# Mutational analysis of a minibinder against a PadR family regulator

The target was a transcriptional regulator of the PadR family, possibly a single domain of the protein. Its site, as first modelled, was a largely helical surface with aromatic and charged side chains, bordered by a strand. The binder was a 65-residue, three-helix miniprotein.

Target sequence: MNPFRHCGHSRHNWKSRGPHGHFAERAEHRHGGGRGGRRRIFDQGDLRLVVLQLISEKPRHGYDIIRAIEEKVGGAYSPSPGVVYPTLTLLEDIGHVRVTTDESARKLHEITPEGTEFLERNRESVDAIFARMAGIQQAQGQSAMPQIVRATENFNLALRMRLSRQPLTNEQANAIAAIIDQAATAVEQS

Starting binder: SEDERDLAFVAKLQVEMLIEFLAGNSEGLEEMLNDIEGSAESPEAREKTREFKEFMRELQRLRGQ

In silico complex, binder last:
């Protein structure tokens, strides 16, 4: 059965560093779980298409790409730097972007003719991904204030950082729980 | 304000970079630090990014990375 064009998704063409790259192993499952404010909306091949499409609209630095993705989903998702920057290196290595370095040692990425051709071969996939992002953005505009969503994510990241440093003693765990309880009370009373 | 949003966004990226470093991944860290420092728009965001960059470089030196 051949369901639809591109249903097979050439998204798997993105294996320039061999079958097991550091980037691929790390990126695939970073935010895969839970209801959470973070839903996985990209597989590995999808991100390459999104990044390349953004560069095709204008030359960009990696920082700008991360910011643009977050804005296009209304803050619901932000790809980590540890995923985006290796993706940019891959795109340069395969000739889909070219890079110039500015005075601040930043890399500016510009699409090449080969990159443009790749986007056009995958146009249906690109359009579908961006339509999904736009739908997520619209849902965010009708939900709770985006500032509250981002603050919640920042708190979750800070908690992950603390927990990854050292195991908590019972005293430390109780102190953190008390902070969380106080915040919940303050929110309910505001 | 746009400056407050820029600071919040930079802070989020810095936390994610620190988490990756603590997990043993320092690949591409210097490139990320340079890009964020040069891309921050407000003077406050640039100063904080410079401070974070120095902190990460010292952390790399102490861990032999």
């Amino acid at each position: 059965m051949n369901p639809f064009r591109h249903c097979g998704h050439s998204r798997h063409n993105w294996k320039s560093r061999g079958p097991h790259g550091h980037f691929a192993e790390r990126a695939e499952h970073r935010h895969g779980g839970g209801r959470g404010g973070r839903r996985r909306i990209f597989d590995q091949g999808d991100l390459r298409l999104v990044v390349l499409q953004l560069i095709s609209e204008k030359p960009r630095h990696g920082y700008d790409i991360i910011r643009a993705i977050e804005e296009k989903v209304g803050g619901a998702y932000s790809p980590s730097p540890g995923v985006v920057y290796p993706t940019l290196t891959l795109l340069e290595d395969i000739g889909h972007v070219r890079v110039t370095t500015d005075e601040s040692a930043r890399k500016l990425h510009e699409i090449t003719p080969e990159g443009t051709e790749f986007l056009e071969r995958n146009r249906e996939s690109v359009d579908a991904i961006f339509a999904r992002m736009a739908g997520i953005q619209q849902a965010q505009g009708q939900s709770a204030m985006p500032q509250i969503v981002r603050a919640t994510e920042n708190f979750n990241l800070a908690l992950r950082m603390r927990l990854s440093r050292q195991p908590l003693t019972n005293e430390q765990a109780n102190a953190i729980a008390a902070i969380i309880d106080q915040a919940a009370t303050a929110v309910e009373q505001s | 304000s746009e400056d407050e949003r820029d600071l919040a966004f930079v802070a989020k990226l810095q936390v994610e970079m620190l988490i990756e470093f603590l997990a043993g991944n320092s690949e591409g860290l210097e490139e990320m630090l340079n890009d964020i420092e040069g891309s921050a728009e407000s003077p406050e965001a640039r100063e904080k990014t410079r401070e974070f960059k120095e902190f990460m470089r010292e952390l790399q030196r102490l861990r032999g990375q």

All structures and binding effects were computed, and none was measured. Each variant was built from, and compared with, the best design up to that point, termed the reference. Mutated residues belong to the binder, and their contact partners to the target.

## D35I

Asp35, on helix 2, hydrogen-bonded to the backbone of Gly62 and Tyr63, and both packed against and hydrogen-bonded to Tyr85. Predicted affinity fell sharply after D35I. No reliable complex emerged, plausibly because isoleucine cannot accept hydrogen bonds at the start of this target helix.

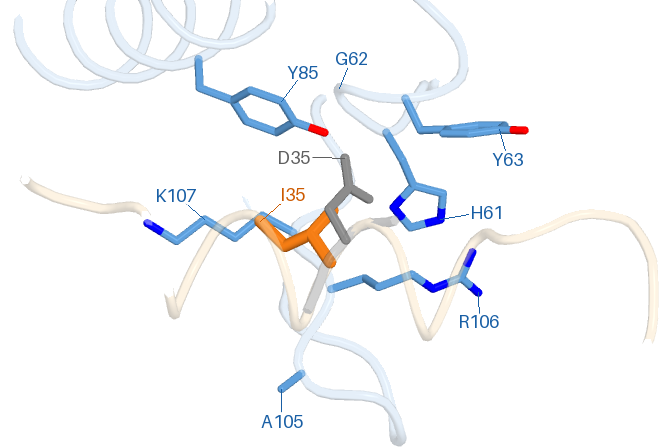
D35I laid onto the reference pose near Gly62, Tyr63 and Tyr85, with the old side chain gray, the new one orange and target residues blue. Dashes in these pictures mark polar contacts in a single prediction; the text goes by what most predictions agree on, which may be fewer bonds.

## D35N and I36M

This variant changed Asp35 together with Ile36, which rested against Tyr63. The pair was predicted to make a far looser binder. The binder could not be placed with confidence. Asparagine retains aspartate's shape without its charge, so charge may matter, although the methionine could also have been responsible.

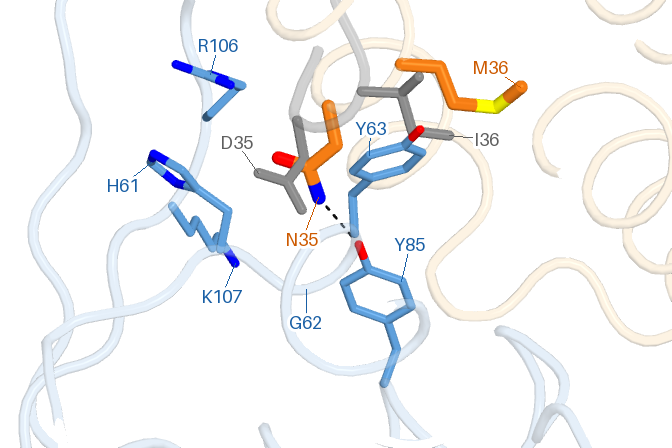
D35N and I36M with target Gly62, Tyr63 and Tyr85.

## D35L

Leucine next replaced Asp35, the partner of Gly62, Tyr63 and Tyr85. Following D35L, the binder was expected to bind much less tightly. Again no dependable pose was found, suggesting that hydrophobic bulk could not substitute for the polar contacts.

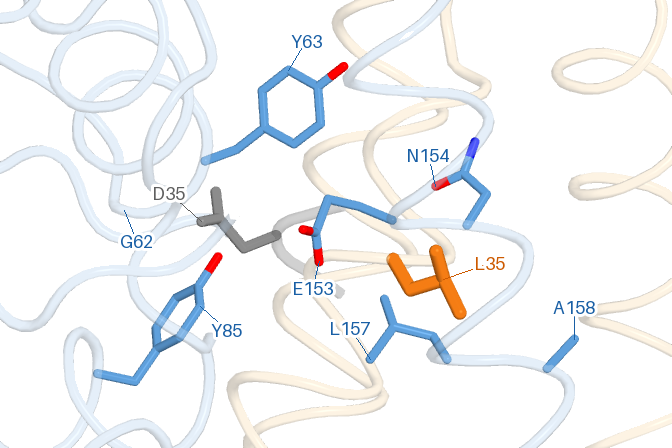
D35L laid onto the reference pose, with target Gly62, Tyr63, Tyr85 and Leu157.

## E20D and K48R

Neither Glu20 on helix 1 nor Lys48 on helix 3 had a persistent target contact. The computed verdict on E20D with K48R was strongly beneficial, and the variant became the reference. The pose shifted: Asp20 hydrogen-bonded to the Gly82 backbone, Arg48 hydrogen-bonded to Asn154, and binder Glu4 settled against Pro146, Gln147 and Arg150. Engagement of this second, C-terminal region of the target probably explained the gain, which could not be assigned to either mutation alone.

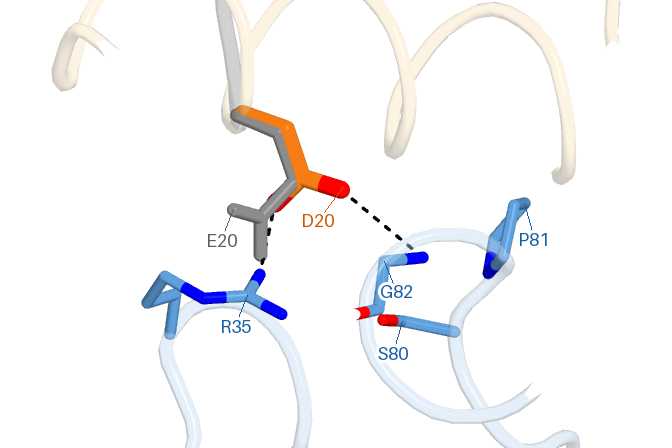
E20D near target Ser80, Pro81 and Gly82, with the old binder laid onto the new pose.

## D6E

Asp6, on helix 1, formed a salt bridge with Arg67. Modelled affinity increased with D6E, which was carried forward. Glu6 kept the bridge, packed along Arg67 and hydrogen-bonded to Tyr63, presumably helped by its extra methylene. Binder Glu2 also paired with Arg67, albeit near the like-charged Glu71, while binder Asp20 lost its bond to Gly82.

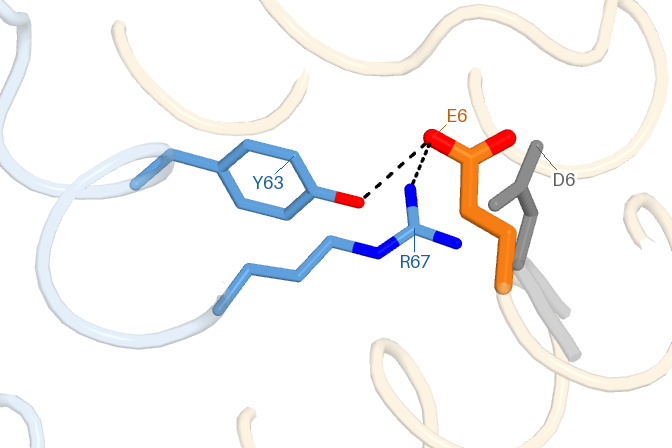
D6E with target Tyr63 and Arg67.

## L18M

Leu18, on helix 1, lay against Arg160 and Met161. L18M was predicted to make the binder neither tighter nor looser, and the reference stood. Methionine additionally reached Leu157, but the pose shifted and binder Glu4 and Val15 lost contacts, perhaps cancelling the gain.

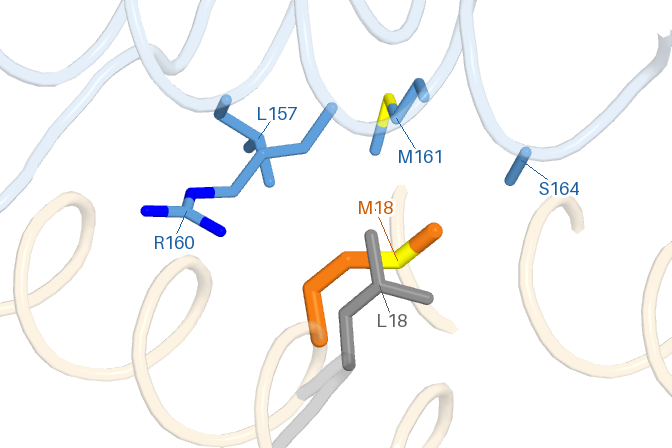
L18M with target Leu157, Arg160 and Met161.

## L7N

Leu7, also on helix 1, packed against Arg150. Following L7N, the binder was expected to bind about as tightly as the reference, which was kept. Asparagine packed against the same arginine, suggesting that this contact did not require a hydrophobic side chain.

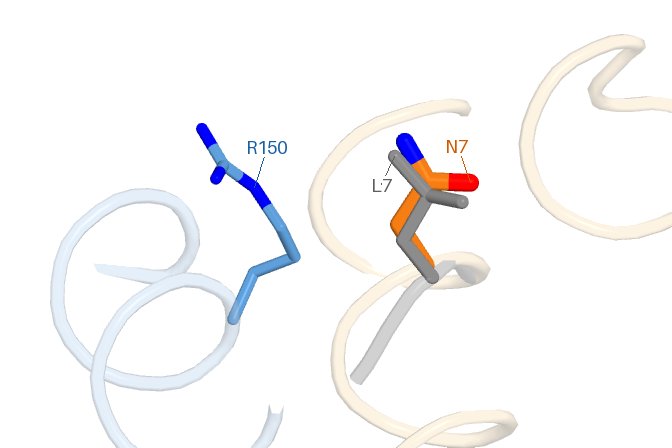
L7N with target Arg150.

## G28Y and M32V

Gly28, in the loop before helix 2, had no lasting contact, whereas Met32 on that helix touched Pro81 and Tyr85. In the prediction, G28Y with M32V proved beneficial, and both entered the reference. Tyr28 packed against Tyr85 and Pro86 and hydrogen-bonded to Thr89, while Val32 kept methionine's partners. The ring probably covered unused surface, although the two effects were not separated.

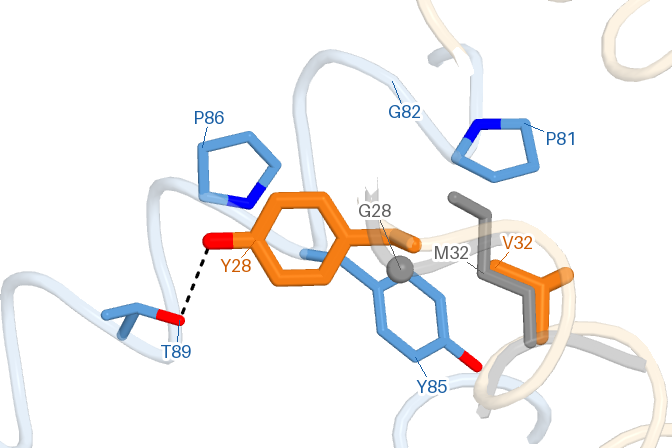
G28Y and M32V with target Pro81, Tyr85, Pro86 and Thr89.

## E6D and G38D

Glu6 engaged Tyr63 and Arg67, and Gly38 on helix 2 only grazed Arg106. Predicted affinity decreased after E6D with G38D, and neither was retained. Asp38 packed against Arg106, and Asp6 kept its polar contacts but no longer packed along Arg67. Binder Val10 and Asp35 also lost packing. The result agreed with a preference for glutamate at position 6, though G38D may have contributed.

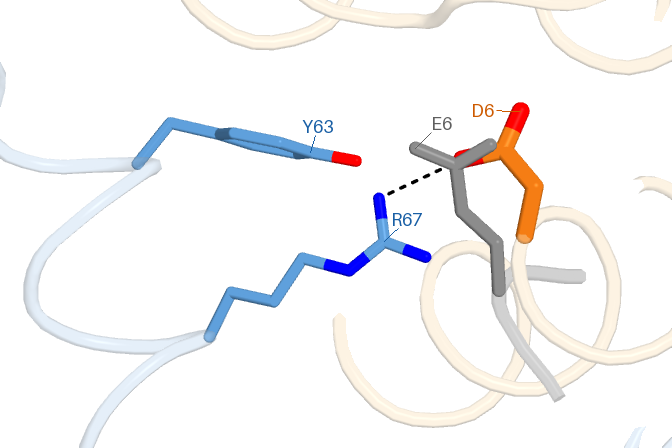
E6D with target Tyr63 and Arg67.

## S1Q and M17T

The terminal Ser1 brushed Pro146, and Met17 on helix 1 brushed Pro81. S1Q with M17T was computed to leave binding essentially unaltered, so the reference remained. Gln1 packed against Pro146 and Thr17 stayed marginal. Binder Glu6 lost its contacts while Tyr28 and Asp35 gained some, possibly an even exchange.

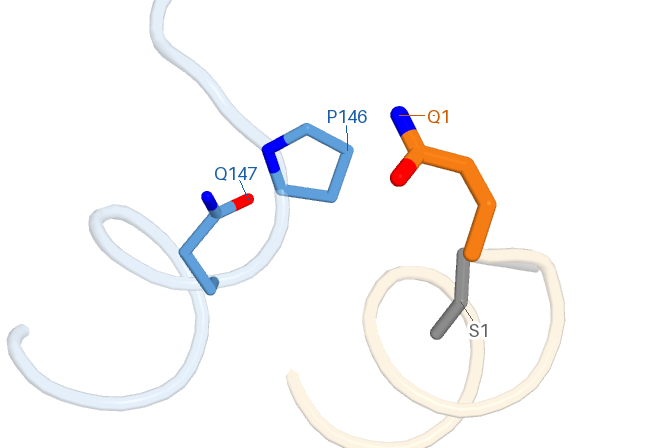
S1Q with target Pro146 and Gln147.

## F52Q and L59R

On helix 3, Phe52 lightly touched Leu157 and Met161, and Leu59 packed against Ser164. Following F52Q and L59R, the binder was expected to bind less tightly, and both were discarded. Arg59 added hydrogen bonds to Ser164 and Gln52 only skimmed Leu157, while binder Val15, Glu16 and Leu18 lost contacts. Replacing two hydrophobic residues with polar ones may have disturbed the packing of the bundle.

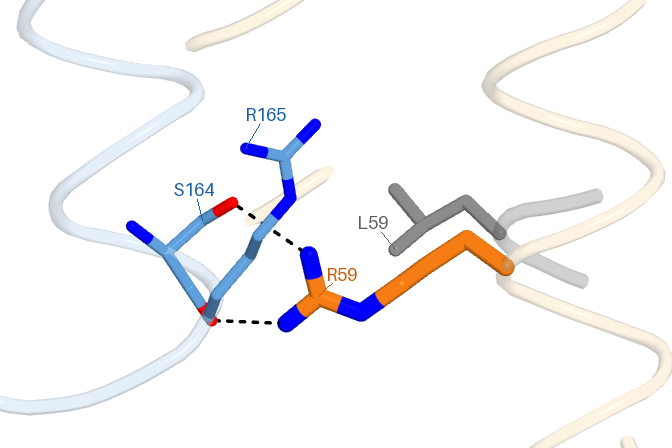
L59R with target Ser164 and Arg165.

## I36V and L62A

Ile36 packed against Tyr63, and Leu62, late in helix 3, scarcely reached Arg165. The modelled effect of I36V with L62A was inconsequential, leaving the reference in place. Valine still met Tyr63, and alanine made no steady contact. Binder Glu6 again lost its contacts without evident cost, which the other contacts did not explain.

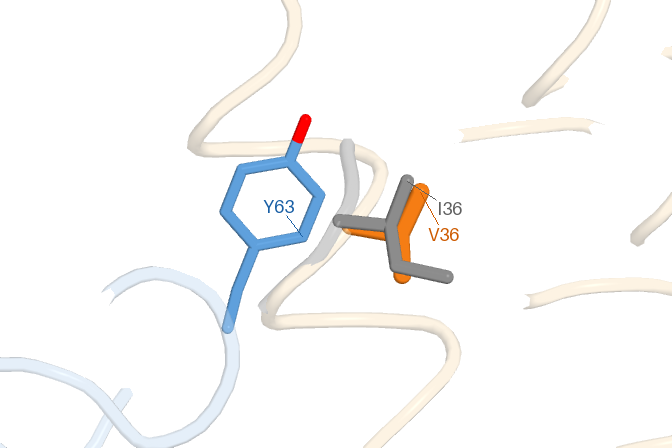
I36V with target Tyr63.

## D20Y and F55L

Asp20 by now only grazed Ser80 and Gly82, while Phe55 on helix 3 packed against Met161 and Arg165. Predicted affinity was maintained after D20Y with F55L, and the reference was unchanged. Tyr20 packed against Gly82, whereas Leu55 kept only Met161. Gains and losses along helix 1 appeared to balance.

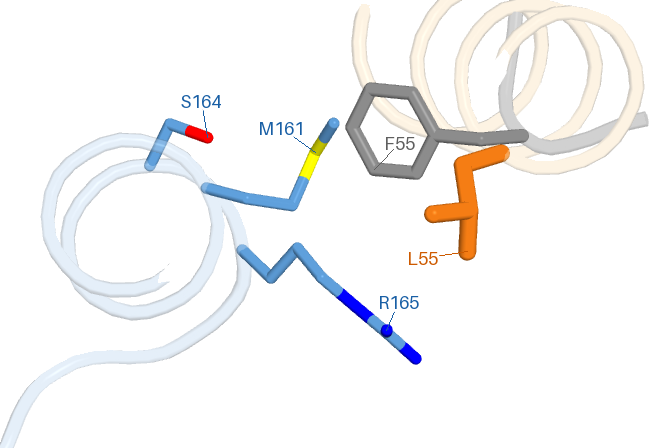
F55L with target Met161, Ser164 and Arg165.

## Y28R and D35Y

Tyr28 contacted Tyr85, Pro86 and Thr89, and Asp35 held Gly62 and Tyr85 while forming a salt bridge with Arg106. Y28R with D35Y was predicted to give a much looser binder and was rejected. No credible pose remained. Loss of Asp35 was the likeliest cause, given the earlier substitutions there, although Arg28 may have added to it.

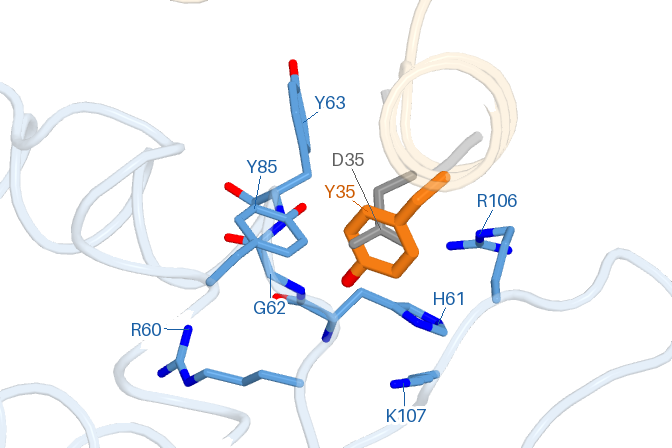
D35Y laid onto the reference pose, with target Gly62, Tyr63, Tyr85 and Arg106.

## E2Q and Y28A

Glu2, on helix 1, paired with Arg67 close to Glu71, and Tyr28 spanned Tyr85, Pro86 and Thr89. Following E2Q and Y28A, the binder was expected to bind less tightly, so the reference was kept. Gln2 hardly reached Arg67, and Ala28 retained only Tyr85. Loss of the salt bridge, the ring or both could account for the decline.

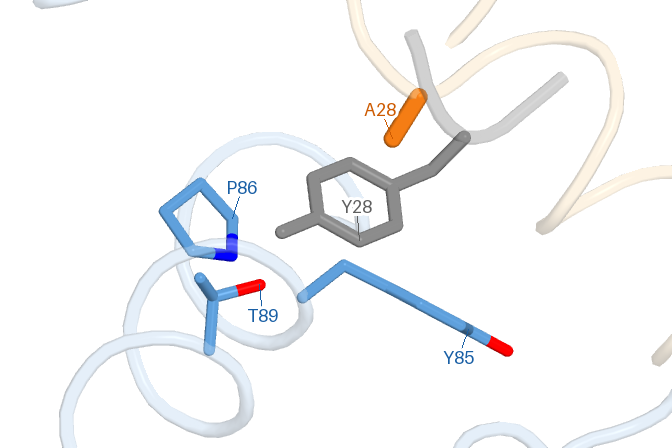
Y28A with target Tyr85, Pro86 and Thr89.

## The final design

The best design carried D6E, E20D, G28Y, M32V and K48R. It was predicted, with a confident interface, to bind far better than the starting binder.

Final binder: SEDERELAFVAKLQVEMLIDFLAGNSEYLEEVLNDIEGSAESPEARERTREFKEFMRELQRLRGQ

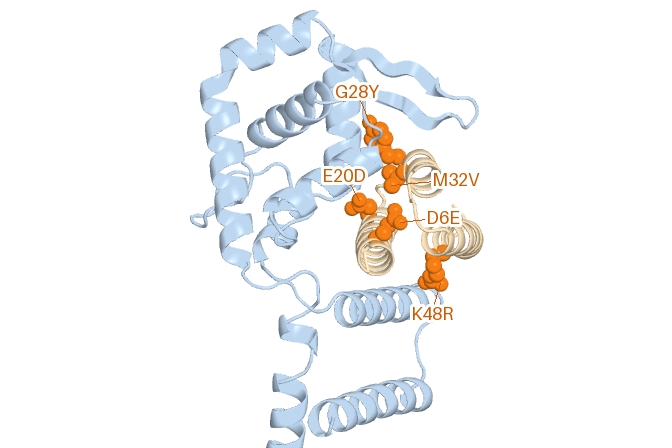
The final complex, with the target pale blue, the binder pale orange and the mutated side chains as orange spheres.

## What the target wants from a binder

Above all, the predictions favored aspartate at binder position 35, facing target Gly62, Tyr85 and Arg106; every variant lacking it lost a reliable pose. They also favored glutamate at position 6 beside target Arg67 and, from paired mutations, tyrosine at 28 over target Tyr85, Pro86 and Thr89, and Asp20 with Arg48, the latter reaching target Asn154.

Hydrophobic binder residues at 9, 10, 13 and 36 covered target Tyr63, and those at 15, 18, 55 and 59 lined the target helix from Asn156 to Arg165. Positions 1, 7, 17 and 62 tolerated the changes tried. The predictions argued against replacing Asp35, making positions 52 and 59 polar together, or removing the Tyr28 ring along with the Glu2 charge. Added contacts alone did not ensure tighter predicted binding.